The target is a CobQ/CobB/MinD/ParA nucleotide binding domain-containing protein.

Target sequence: MEFSGSLVNKGFTIAVSGKGGVGKTGLSALLIRCLSRKGYVLAIDADPDSNLPHALGMTVRKSVGDIRETIMHAPARSPEAANKGGAFQTALHEIVEEGDNNIDLLVMGRPEGEGCYCPVNNILRQVIDAKANSYDFTVIDCEAGLEHLSRRTTRDVDLMIAVSDATWNGLLTAKRVKDLAKELVVNFSEVMLIANKVTDETRPGLERMVQENGLEITAYVPYDPQIALADALGKPIIELPEDSPASIAVVQVCEKISERATR

Starting nanobody, numbered sequentially along the chain: QVQLVESGGGLVQSGDSLRLSCTASGRSFSRYRMGWYRQAPGKRRELVADIFGDVRTRYADSVKGRFTISRDNTKDTVYLQMNSLKPEDTAVYYCNAYHPARDKDYWGKGTQVTVSS

This is the structural model for those sequences.
Amino acid sequence: MEFSGSLVNKGFTIAVSGKGGVGKTGLSALLIRCLSRKGYVLAIDADPDSNLPHALGMTVRKSVGDIRETIMHAPARSPEAANKGGAFQTALHEIVEEGDNNIDLLVMGRPEGEGCYCPVNNILRQVIDAKANSYDFTVIDCEAGLEHLSRRTTRDVDLMIAVSDATWNGLLTAKRVKDLAKELVVNFSEVMLIANKVTDETRPGLERMVQENGLEITAYVPYDPQIALADALGKPIIELPEDSPASIAVVQVCEKISERATR
Amino acid sequence: QVQLVESGGGLVQSGDSLRLSCTASGRSFSRYRMGWYRQAPGKRRELVADIFGDVRTRYADSVKGRFTISRDNTKDTVYLQMNSLKPEDTAVYYCNAYHPARDKDYWGKGTQVTVSS
């Protein structure tokens, strides 16, 4: 009996970018939680200065950086040294950390030592090519800049979310990321700007400045004292109450994403 | 590894209903995308329906509105409710479990569904 195997379903890939301190990783965790109720989610921790595993309440055994380091130092006549690309692809399937509630996690890590400088965007592209079609959604928690969003990598990203805090300088930085993505002639379906940690006191002035300068903000996520408390106590952000202000706002973002993924 | 056992197939008349069941043995049933495929004689196996996570479902156009996939993670079982059956639905129906983290498929032995006019 011949089988065609399972149908390959092209997943929807989201890159979340933001400067340190804007709450990007917490936003990513809440988004992943919401999307996991709609399908299988691959979370990718691609920011060595963030802690997406902790935000998701997950532990990680090995990173992508670890397996590339092992393969790069394989004995010269070993099968791994002869076919480093194939060995890497095989090892990726083994290091995915399986979570609860339809969330799997992959950590890119930071290669350590000499000769471990691989272009992060090239490695991330290999990961996306290998894994993203196996999931309904892939959420990549990225560094602030475009170091991992090259012309080759961003071709496979359906949505870019640039996260800013509720400051004018933060919004300008996020706008530069959006503008640079357009200049790189990348194949985005859409780019969203999200202002995070917005308060009742700052929102009217922020909205005025946004309008005066021709920015388009897709969503305002309120400052949430329960996130600050969770961070202080070392609690995973994914456990944030569903009725907290940030949780409610992120659900609305998640619905917009889900609608675009189905069109 | 997981083993899949289908049941509920049989011979029915056009317009009848059948409910297929597939019970999985093995660990972590909730981790799998579960699906039903079918293969008529001389044809390639085709997706009928699959289900991820909570209730996200996908259906072949030829069965939309007539078939419903569901799962019960407490019983490690996936179901296919087939209503308004047509002779064109005659096939061997296979249960599939796909593990996205490991990129692995598992298949049942299949159950025959025959719809007479």
């Amino acid at each position: 009996m011949e089988f065609s195997g399972s149908l390959v379903n092209k997943g929807f890939t989201i890159a979340v970018s933001g400067k340190g301190g804007v709450g990007k990783t917490g936003l990513s965790a809440l988004l992943i939680r919401c999307l996991s109720r709609k399908g299988y989610v691959l979370a990718i921790d691609a920011d060595p200065d963030s802690n997406l595993p902790h935000a998701l309440g997950m532990t990680v055994r090995k990173s992508v950086g670890d397996i590339r380091e092992t393969i790069m130092h394989a004995p010269a006549r070993s099968p791994e040294a002869a076919n480093k690309g194939g060995a890497f692809q095989t090892a990726l399937h083994e290091i995915v950390e399986e979570g609860d509630n339809n969330i799997d996690l992959l950590v890119m890590g930071r290669p350590e030592g000499e000769g471990c400088y691989c272009p992060v965007n090239n490695i991330l592209r290999q990961v996306i090519d290998a894994k993203a079609n196996s999931y309904d959604f892939t959420v990549i928690d990225c560094e602030a800049g475009l170091e991992h969003l090259s012309r080759r990598t961003t071709r496979d990203v359906d949505l870019m979310i640039a996260v800013s805090d509720a400051t004018w300088n933060g919004l300008l930085t996020a706008k530069r990321v959006k503008d640079l993505a357009k200049e790189l002639v990348v194949n985005f379906s859409e780019v969203m700007l999200i202002a995070n940690k917005v308060t009742d006191e700052t929102r009217p002035g922020l909205e005025r400045m946004v309008q005066e300068n021709g920015l388009e903000i897709t969503a305002y996520v309120p400052y949430d004292p329960q996130i600050a408390l969770a961070d202080a106590l070392g609690k995973p952000i994914i456990e944030l109450p569903e009725d907290s202000p940030a949780s409610i706002a992120v659900v609305q973002v998640c619905e917009k994403i889900s609608e675009r993924a189905t069109r | 590894q997981v083993q899949l056992v289908e049941s509920g197939g049989g011979l029915v008349q056009s317009g009848d209903s059948l409910r297929l069941s597939c019970t999985a043995s093995g660990r972590s049933f909730s981790r799998y995308r579960m699906g039903w495929y079918r293969q008529a004689p001389g044809k390639r196996r085709e997706l009928v329906a699959d289900i991820f996570g909570d209730v996200r479902t996908r259906y072949a156009d030829s069965v939309k509105g007539r078939f419903t996939i569901s799962r019960d993670n407490t019983k490690d079982t996936v179901y296919l409710q087939m209503n308004s059956l047509k002779p064109e639905d005659t096939a061997v129906y296979y249960c599939n479990a796909y593990h996205p983290a490991r990129d692995k498929d598992y298949w049942g032995k299949g159950t025959q569904v025959t719809v007479s006019s």

The structures and changes in binding described here all came from prediction, and none from measurement.

## Candidate 1: position 52

The first candidate had leucine in place of Phe52, in the binder's CDR2. The starting design could not be placed reliably on the target, so the phenylalanine had no known partners. Predicted affinity was about the same. The smaller hydrophobic side chain left the placement uncertain, and the starting design was retained.

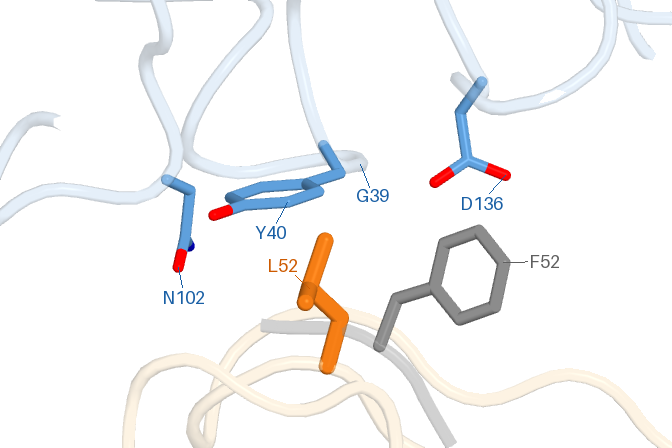
Leucine in place of Phe52 near target Gly39, Tyr40, Asn102 and Asp136, with the old side chain gray, the new one orange and the target's residues blue. These views use one predicted model apiece and draw its polar contacts as dashes; the text goes by what most predictions agree on, which may be fewer bonds.

## Candidate 2: position 52

Threonine, which is small and polar, was tried in place of the same Phe52. This candidate was predicted to bind worse and was dropped. It too lacked a dependable pose, so no contact could explain the result.

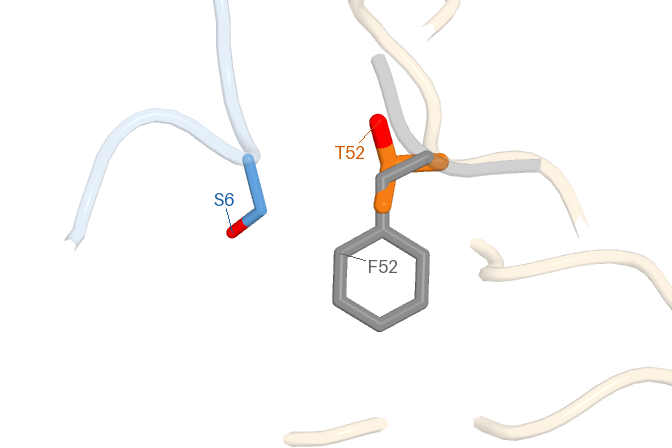
Threonine in place of Phe52, with target Ser6 and the old binder laid onto the new pose.

## Candidate 3: position 100

In the binder's CDR3, tryptophan was put in place of Pro100, whose contacts were likewise unknown. The substitution was predicted to impair binding and was not kept. The pose remained unsettled, although exchanging a backbone-restraining ring for a bulky aromatic may have disturbed the loop.

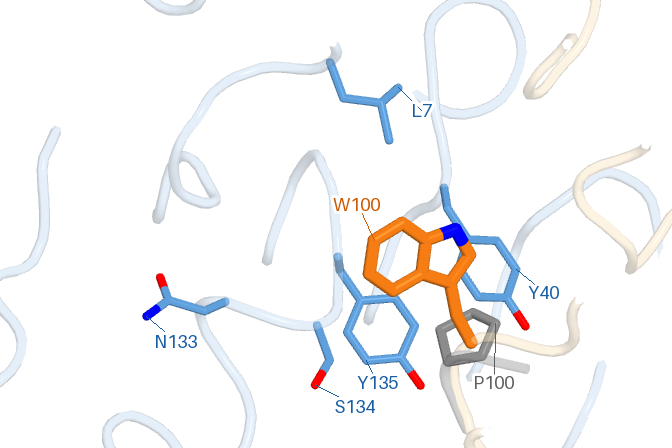
Tryptophan in place of Pro100, with target Leu7, Tyr40, Asn133, Ser134 and Tyr135.

## Candidate 4: position 56

This candidate had proline in place of Arg56, a binder CDR2 residue with no established partner. Predicted affinity was lower, and the starting design stood. Proline removes a positive charge and restricts the backbone, but without a trustworthy pose neither effect could be singled out.

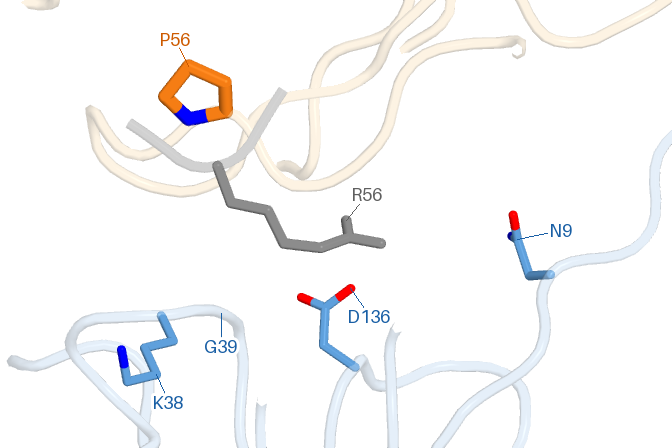
Proline in place of Arg56, with target Asn9, Lys38, Gly39 and Asp136.

## Candidate 5: position 54

Glutamate in place of the binder's Asp54 lengthened an acidic CDR2 side chain whose contacts were undetermined. Binding was predicted to be essentially unchanged. The placement was still uncertain, and the substitution was set aside.

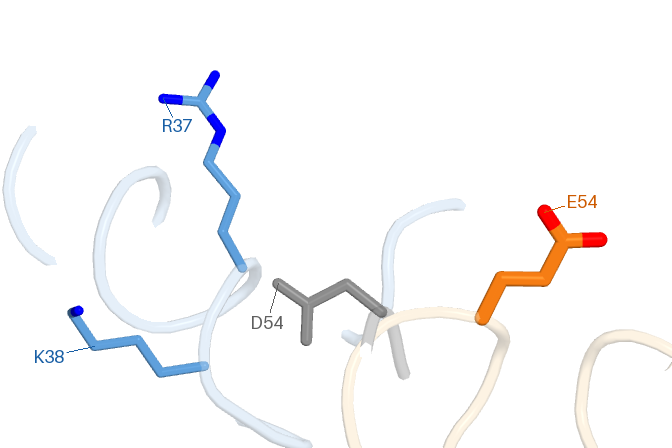
Glutamate in place of Asp54, with target Arg37 and Lys38.

## Candidate 6: position 102

Glycine was put in place of Arg102 in the binder's CDR3, another residue without assignable contacts. The result was expected to be a weaker binder and was discarded. No reliable pose emerged, so it was unclear whether the lost side chain or the added flexibility mattered.

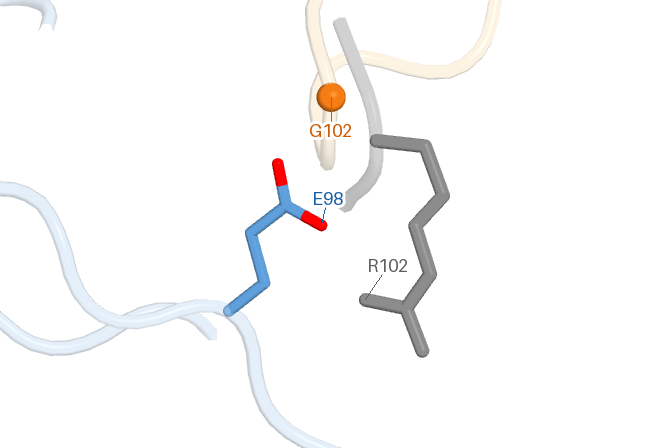
Glycine in place of Arg102, with target Glu98 and the old binder laid onto the new pose.

## Candidate 7: position 99

The next candidate had arginine in place of His99 in the binder's CDR3, where the histidine had no known partner. It was predicted to bind far better and became the best design so far.

The nanobody now adopted a well-defined pose, in which its Arg99 formed a salt bridge with Glu98 on a strand of the target. Arginine is longer than histidine and, unlike it, reliably charged at neutral pH. Reaching this carboxylate probably helped to anchor the loop.

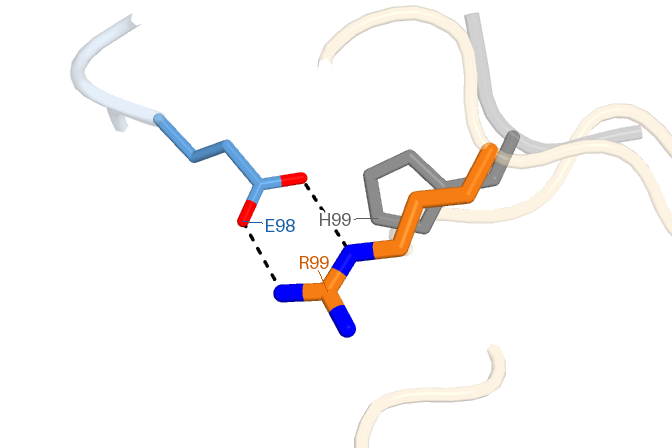
Arginine in place of His99, with target Glu98.

## Candidate 8: positions 52, 57 and 98

Three binder substitutions were combined: tryptophan in place of Phe52, proline in place of Thr57 and tryptophan in place of Tyr98. Phe52 had rested against target Tyr40 and Asp136, while Thr57 had made no persistent contact. The binder's Tyr98 had both packed against and hydrogen-bonded to target Ser134.

The combination was predicted to impair binding and was not carried forward. Trp52 kept the same partners, and Pro57 made no lasting contact. Trp98 still lay against target Ser134 but, lacking the tyrosine hydroxyl, made no hydrogen bond to it. Binder Arg56 also lost its packing against target Asp136, as did binder Asp103 against target His93. Any of these losses might have contributed, and no single substitution could be blamed.

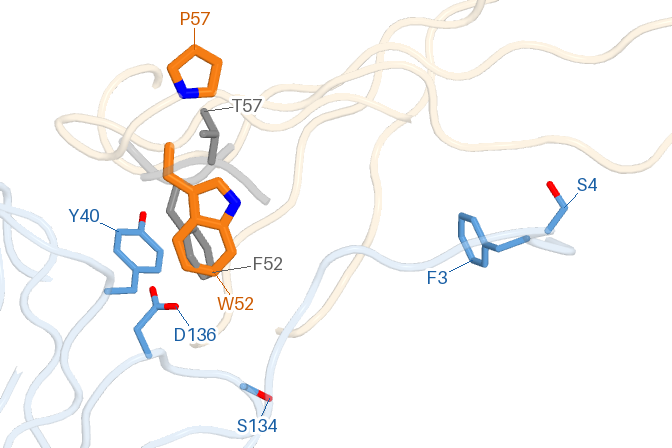
Tryptophan in place of Phe52 and proline in place of Thr57, with target Phe3, Ser4, Tyr40, Ser134 and Asp136.

## Candidate 9: position 55

Glycine was put in place of the binder's Val55, a CDR2 residue that had leaned on Arg37 in a target helix. Predicted affinity was far lower, and the candidate was rejected.

Gly55 had no steady partner, and the pose shifted. Binder Phe52 and Arg56 both lost their hold on target Asp136, including the Arg56 salt bridge. In exchange, Arg56 hydrogen-bonded to the backbone of target Arg37, and binder Tyr98 met target Gly5. Valine had probably both supplied nonpolar packing and steadied CDR2, which flexible glycine could not do.

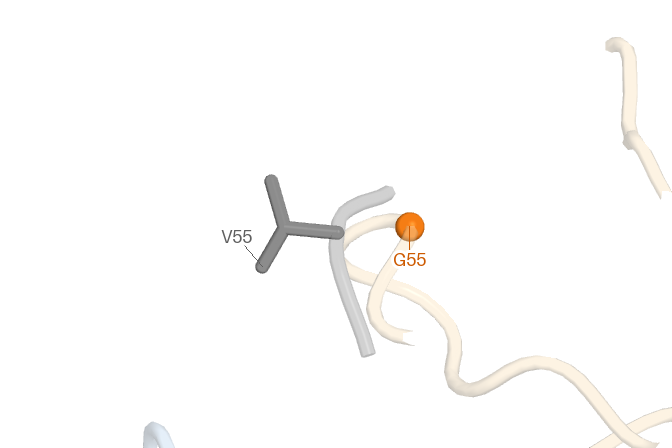
Glycine in place of Val55, with the old binder laid onto the new pose and no target residue near enough to be drawn.

## Candidate 10: position 56

This candidate had valine in place of the binder's Arg56, which had packed against target Gly39 and Asp136 and formed a salt bridge with the latter. It was predicted to bind worse and was not kept.

Val56 lay against target Arg37 and Lys38 instead. Elsewhere, binder Arg58 took over the salt bridge to target Asp136, binder Phe52 reached target Gly39, and the backbone of binder Arg31 hydrogen-bonded to target Tyr40. Losing the original ion pair may have been costly in this setting, but with a replacement present, the contacts offered no clear explanation.

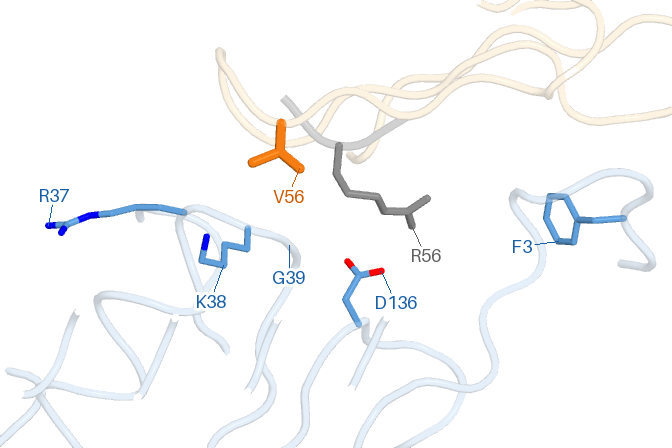
Valine in place of Arg56, with target Phe3, Arg37, Lys38, Gly39 and Asp136.

## Candidate 11: position 58

Glutamine was tried in place of Arg58 in the binder's CDR2, which had hydrogen-bonded to the backbone of target Leu7. Predicted affinity hardly changed, so the best design so far stayed as it was. Gln58 bonded to the backbone of target Asn9 instead, suggesting that a neutral polar group could serve here as well as a charged one.

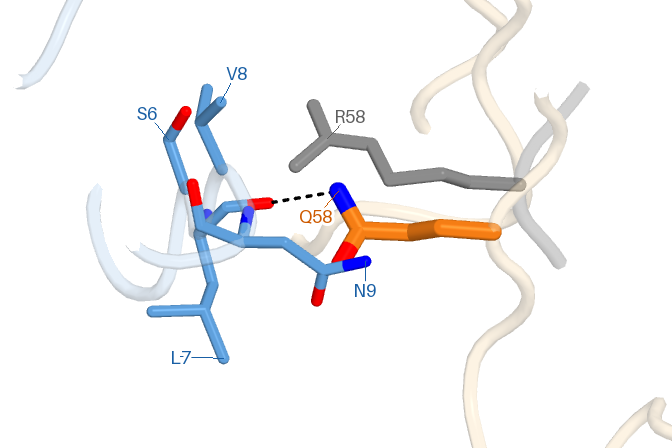
Glutamine in place of Arg58, with target Ser6, Leu7, Val8 and Asn9.

## Candidate 12: position 52

Valine was put in place of the binder's Phe52, whose ring lay against target Tyr40 and Asp136. This substitution was predicted to improve binding, and it joined Arg99 in the best design so far.

Val52 kept the packing with target Tyr40 and gave up Asp136, while the backbone of binder Arg31 gained a hydrogen bond to Tyr40. A compact nonpolar side chain may have let the loops settle more closely. Smallness alone seemed insufficient, since the similarly shaped but polar threonine had fared worse, albeit in a design without a settled pose.

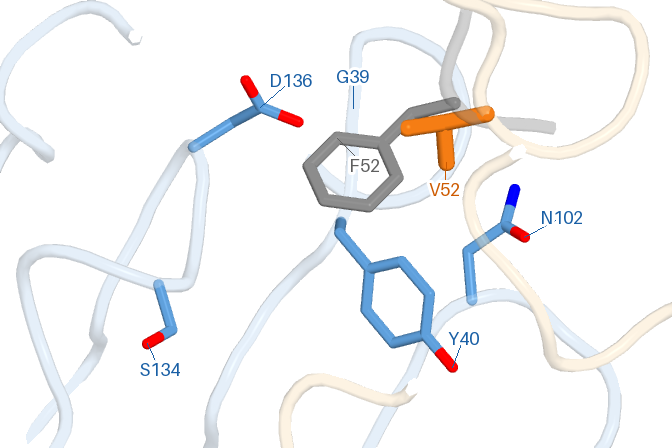
Valine in place of Phe52, with target Gly39, Tyr40, Asn102, Ser134 and Asp136.

## Candidate 13: position 31

In the binder's CDR1, glutamate was put in place of Arg31. The arginine had packed against target Glu98, formed a salt bridge with target Asp100 and hydrogen-bonded through its backbone to target Tyr40.

The candidate was expected to be a far weaker binder and was discarded. The backbone bond survived, but Glu31 now sat close to the like charge of target Asp100, and the pose moved. Turning attraction into repulsion beside this acidic strand was the likely cause.

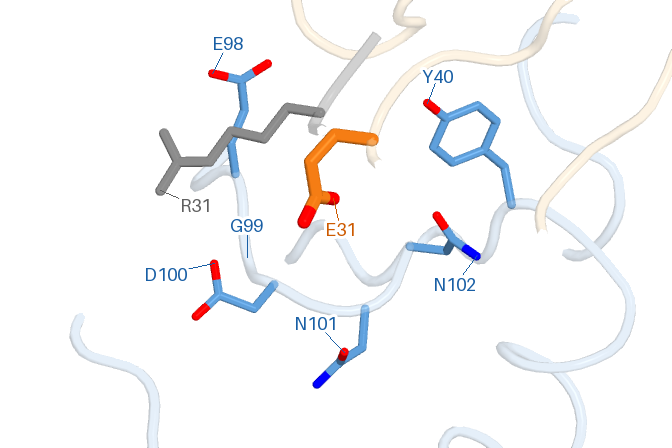
Glutamate in place of Arg31, with target Tyr40, Glu98, Gly99, Asp100, Asn101 and Asn102.

## Candidate 14: positions 56, 58 and 104

This candidate had valine in place of Arg56, glutamine in place of Arg58 and glutamate in place of Lys104. Binder Arg56 had lain against target Gly39 and Asp136, with a salt bridge to the latter. Binder Arg58 now rested on target Val8, and Lys104, in CDR3, had no regular partner.

Predicted affinity was higher, and all three substitutions entered the best design so far. Val56 and Glu104 made no steady contact, and Gln58 only grazed target Val8. However, binder Arg33 now formed a salt bridge with target Asp136, and binder Leu47 packed against target Val8. Binder Arg31 exchanged its salt bridge with target Asp100 for a hydrogen bond to the backbone of target Gly99.

The benefit may have come from this rearrangement or from the reduced positive charge. Before Val52 was present, Val56 alone had been unfavorable and Gln58 alone neutral. Glu104 was never tried separately, so the credit could not be assigned.

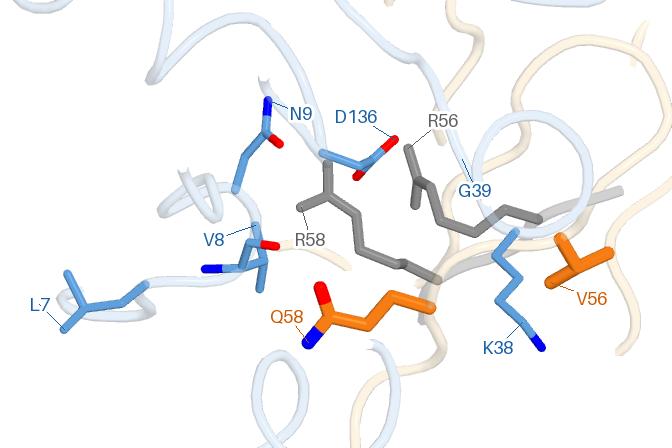
Valine in place of Arg56 and glutamine in place of Arg58, with target Leu7, Val8, Asn9, Lys38, Gly39 and Asp136.

## Candidate 15: position 103

Glycine was put in place of the binder's Asp103, a CDR3 residue that had packed against target His93. The candidate was predicted to bind about equally well and was not adopted. Gly103 only brushed the histidine, implying that this contact contributed little.

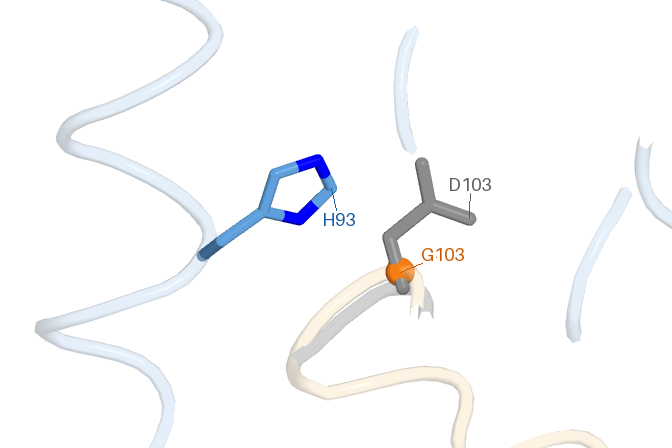
Glycine in place of Asp103, with target His93.

## Candidate 16: positions 32, 33 and 102

The binder received histidine in place of Tyr32, glutamine in place of Arg33 and asparagine in place of Arg102. Tyr32 had made no lasting contact, whereas Arg33 had paired with target Asp136. Arg102 had formed a salt bridge with target Glu98 and hydrogen bonds to the backbone of target His93 and Val96.

The combination was predicted to bind far worse and was rejected. The nanobody could no longer be placed with confidence. Removing arginines that paired with separate acidic sites was a plausible cause, although the three substitutions could not be disentangled.

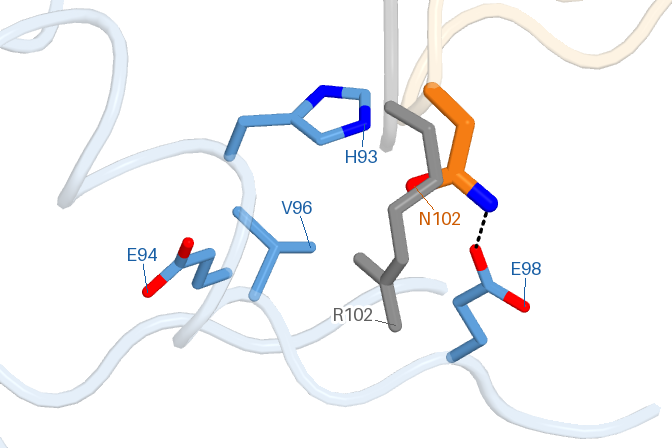
Asparagine in place of Arg102, with target His93, Glu94, Val96 and Glu98.

## The resulting design

Candidate 14 was the best overall, carrying Val52, Val56, Gln58, Arg99 and Glu104. It had a confidently modelled interface and was predicted to bind far better than the starting nanobody.

Final sequence: QVQLVESGGGLVQSGDSLRLSCTASGRSFSRYRMGWYRQAPGKRRELVADIVGDVVTQYADSVKGRFTISRDNTKDTVYLQMNSLKPEDTAVYYCNAYRPARDEDYWGKGTQVTVSS

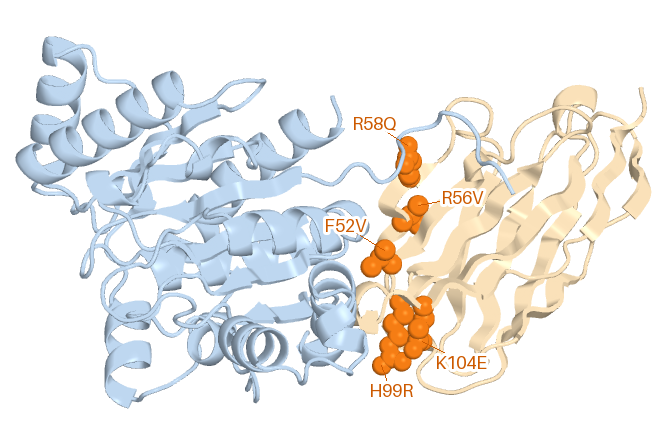
The whole final complex, with the target pale blue, the binder pale orange and the side chains that differ from the start shown as orange spheres.

The predictions favored positive side chains directed at the target's acidic residues. Binder Arg99, the clearest single gain, joined Arg102 in pairing with target Glu98. Binder Arg31 packed against the same glutamate, and Arg33 engaged target Asp136. Charge appeared to need the right placement, since the best design had shed it at binder positions 56 and 58.

Around these ion pairs, the models favored compact nonpolar residues: binder Val52 against target Tyr40 and Asn102, and Val55 against target Arg37 and Lys38. In CDR3, Pro100 and Ala101 fitted against target Tyr135 and hydrogen-bonded through their backbones to target Lys131, while Tyr98 bonded to target Ser134. The framework added hydrophobic contacts that were never varied, with Tyr37, Arg45 and Trp107 against target Phe3 and Leu47 against target Val8.

Binder positions 58 and 103 appeared tolerant of the substitutions tried. The predictions argued against an acidic residue at binder position 31, glycine at 55 or 102, tryptophan at 100, and removing Arg33 and Arg102 together.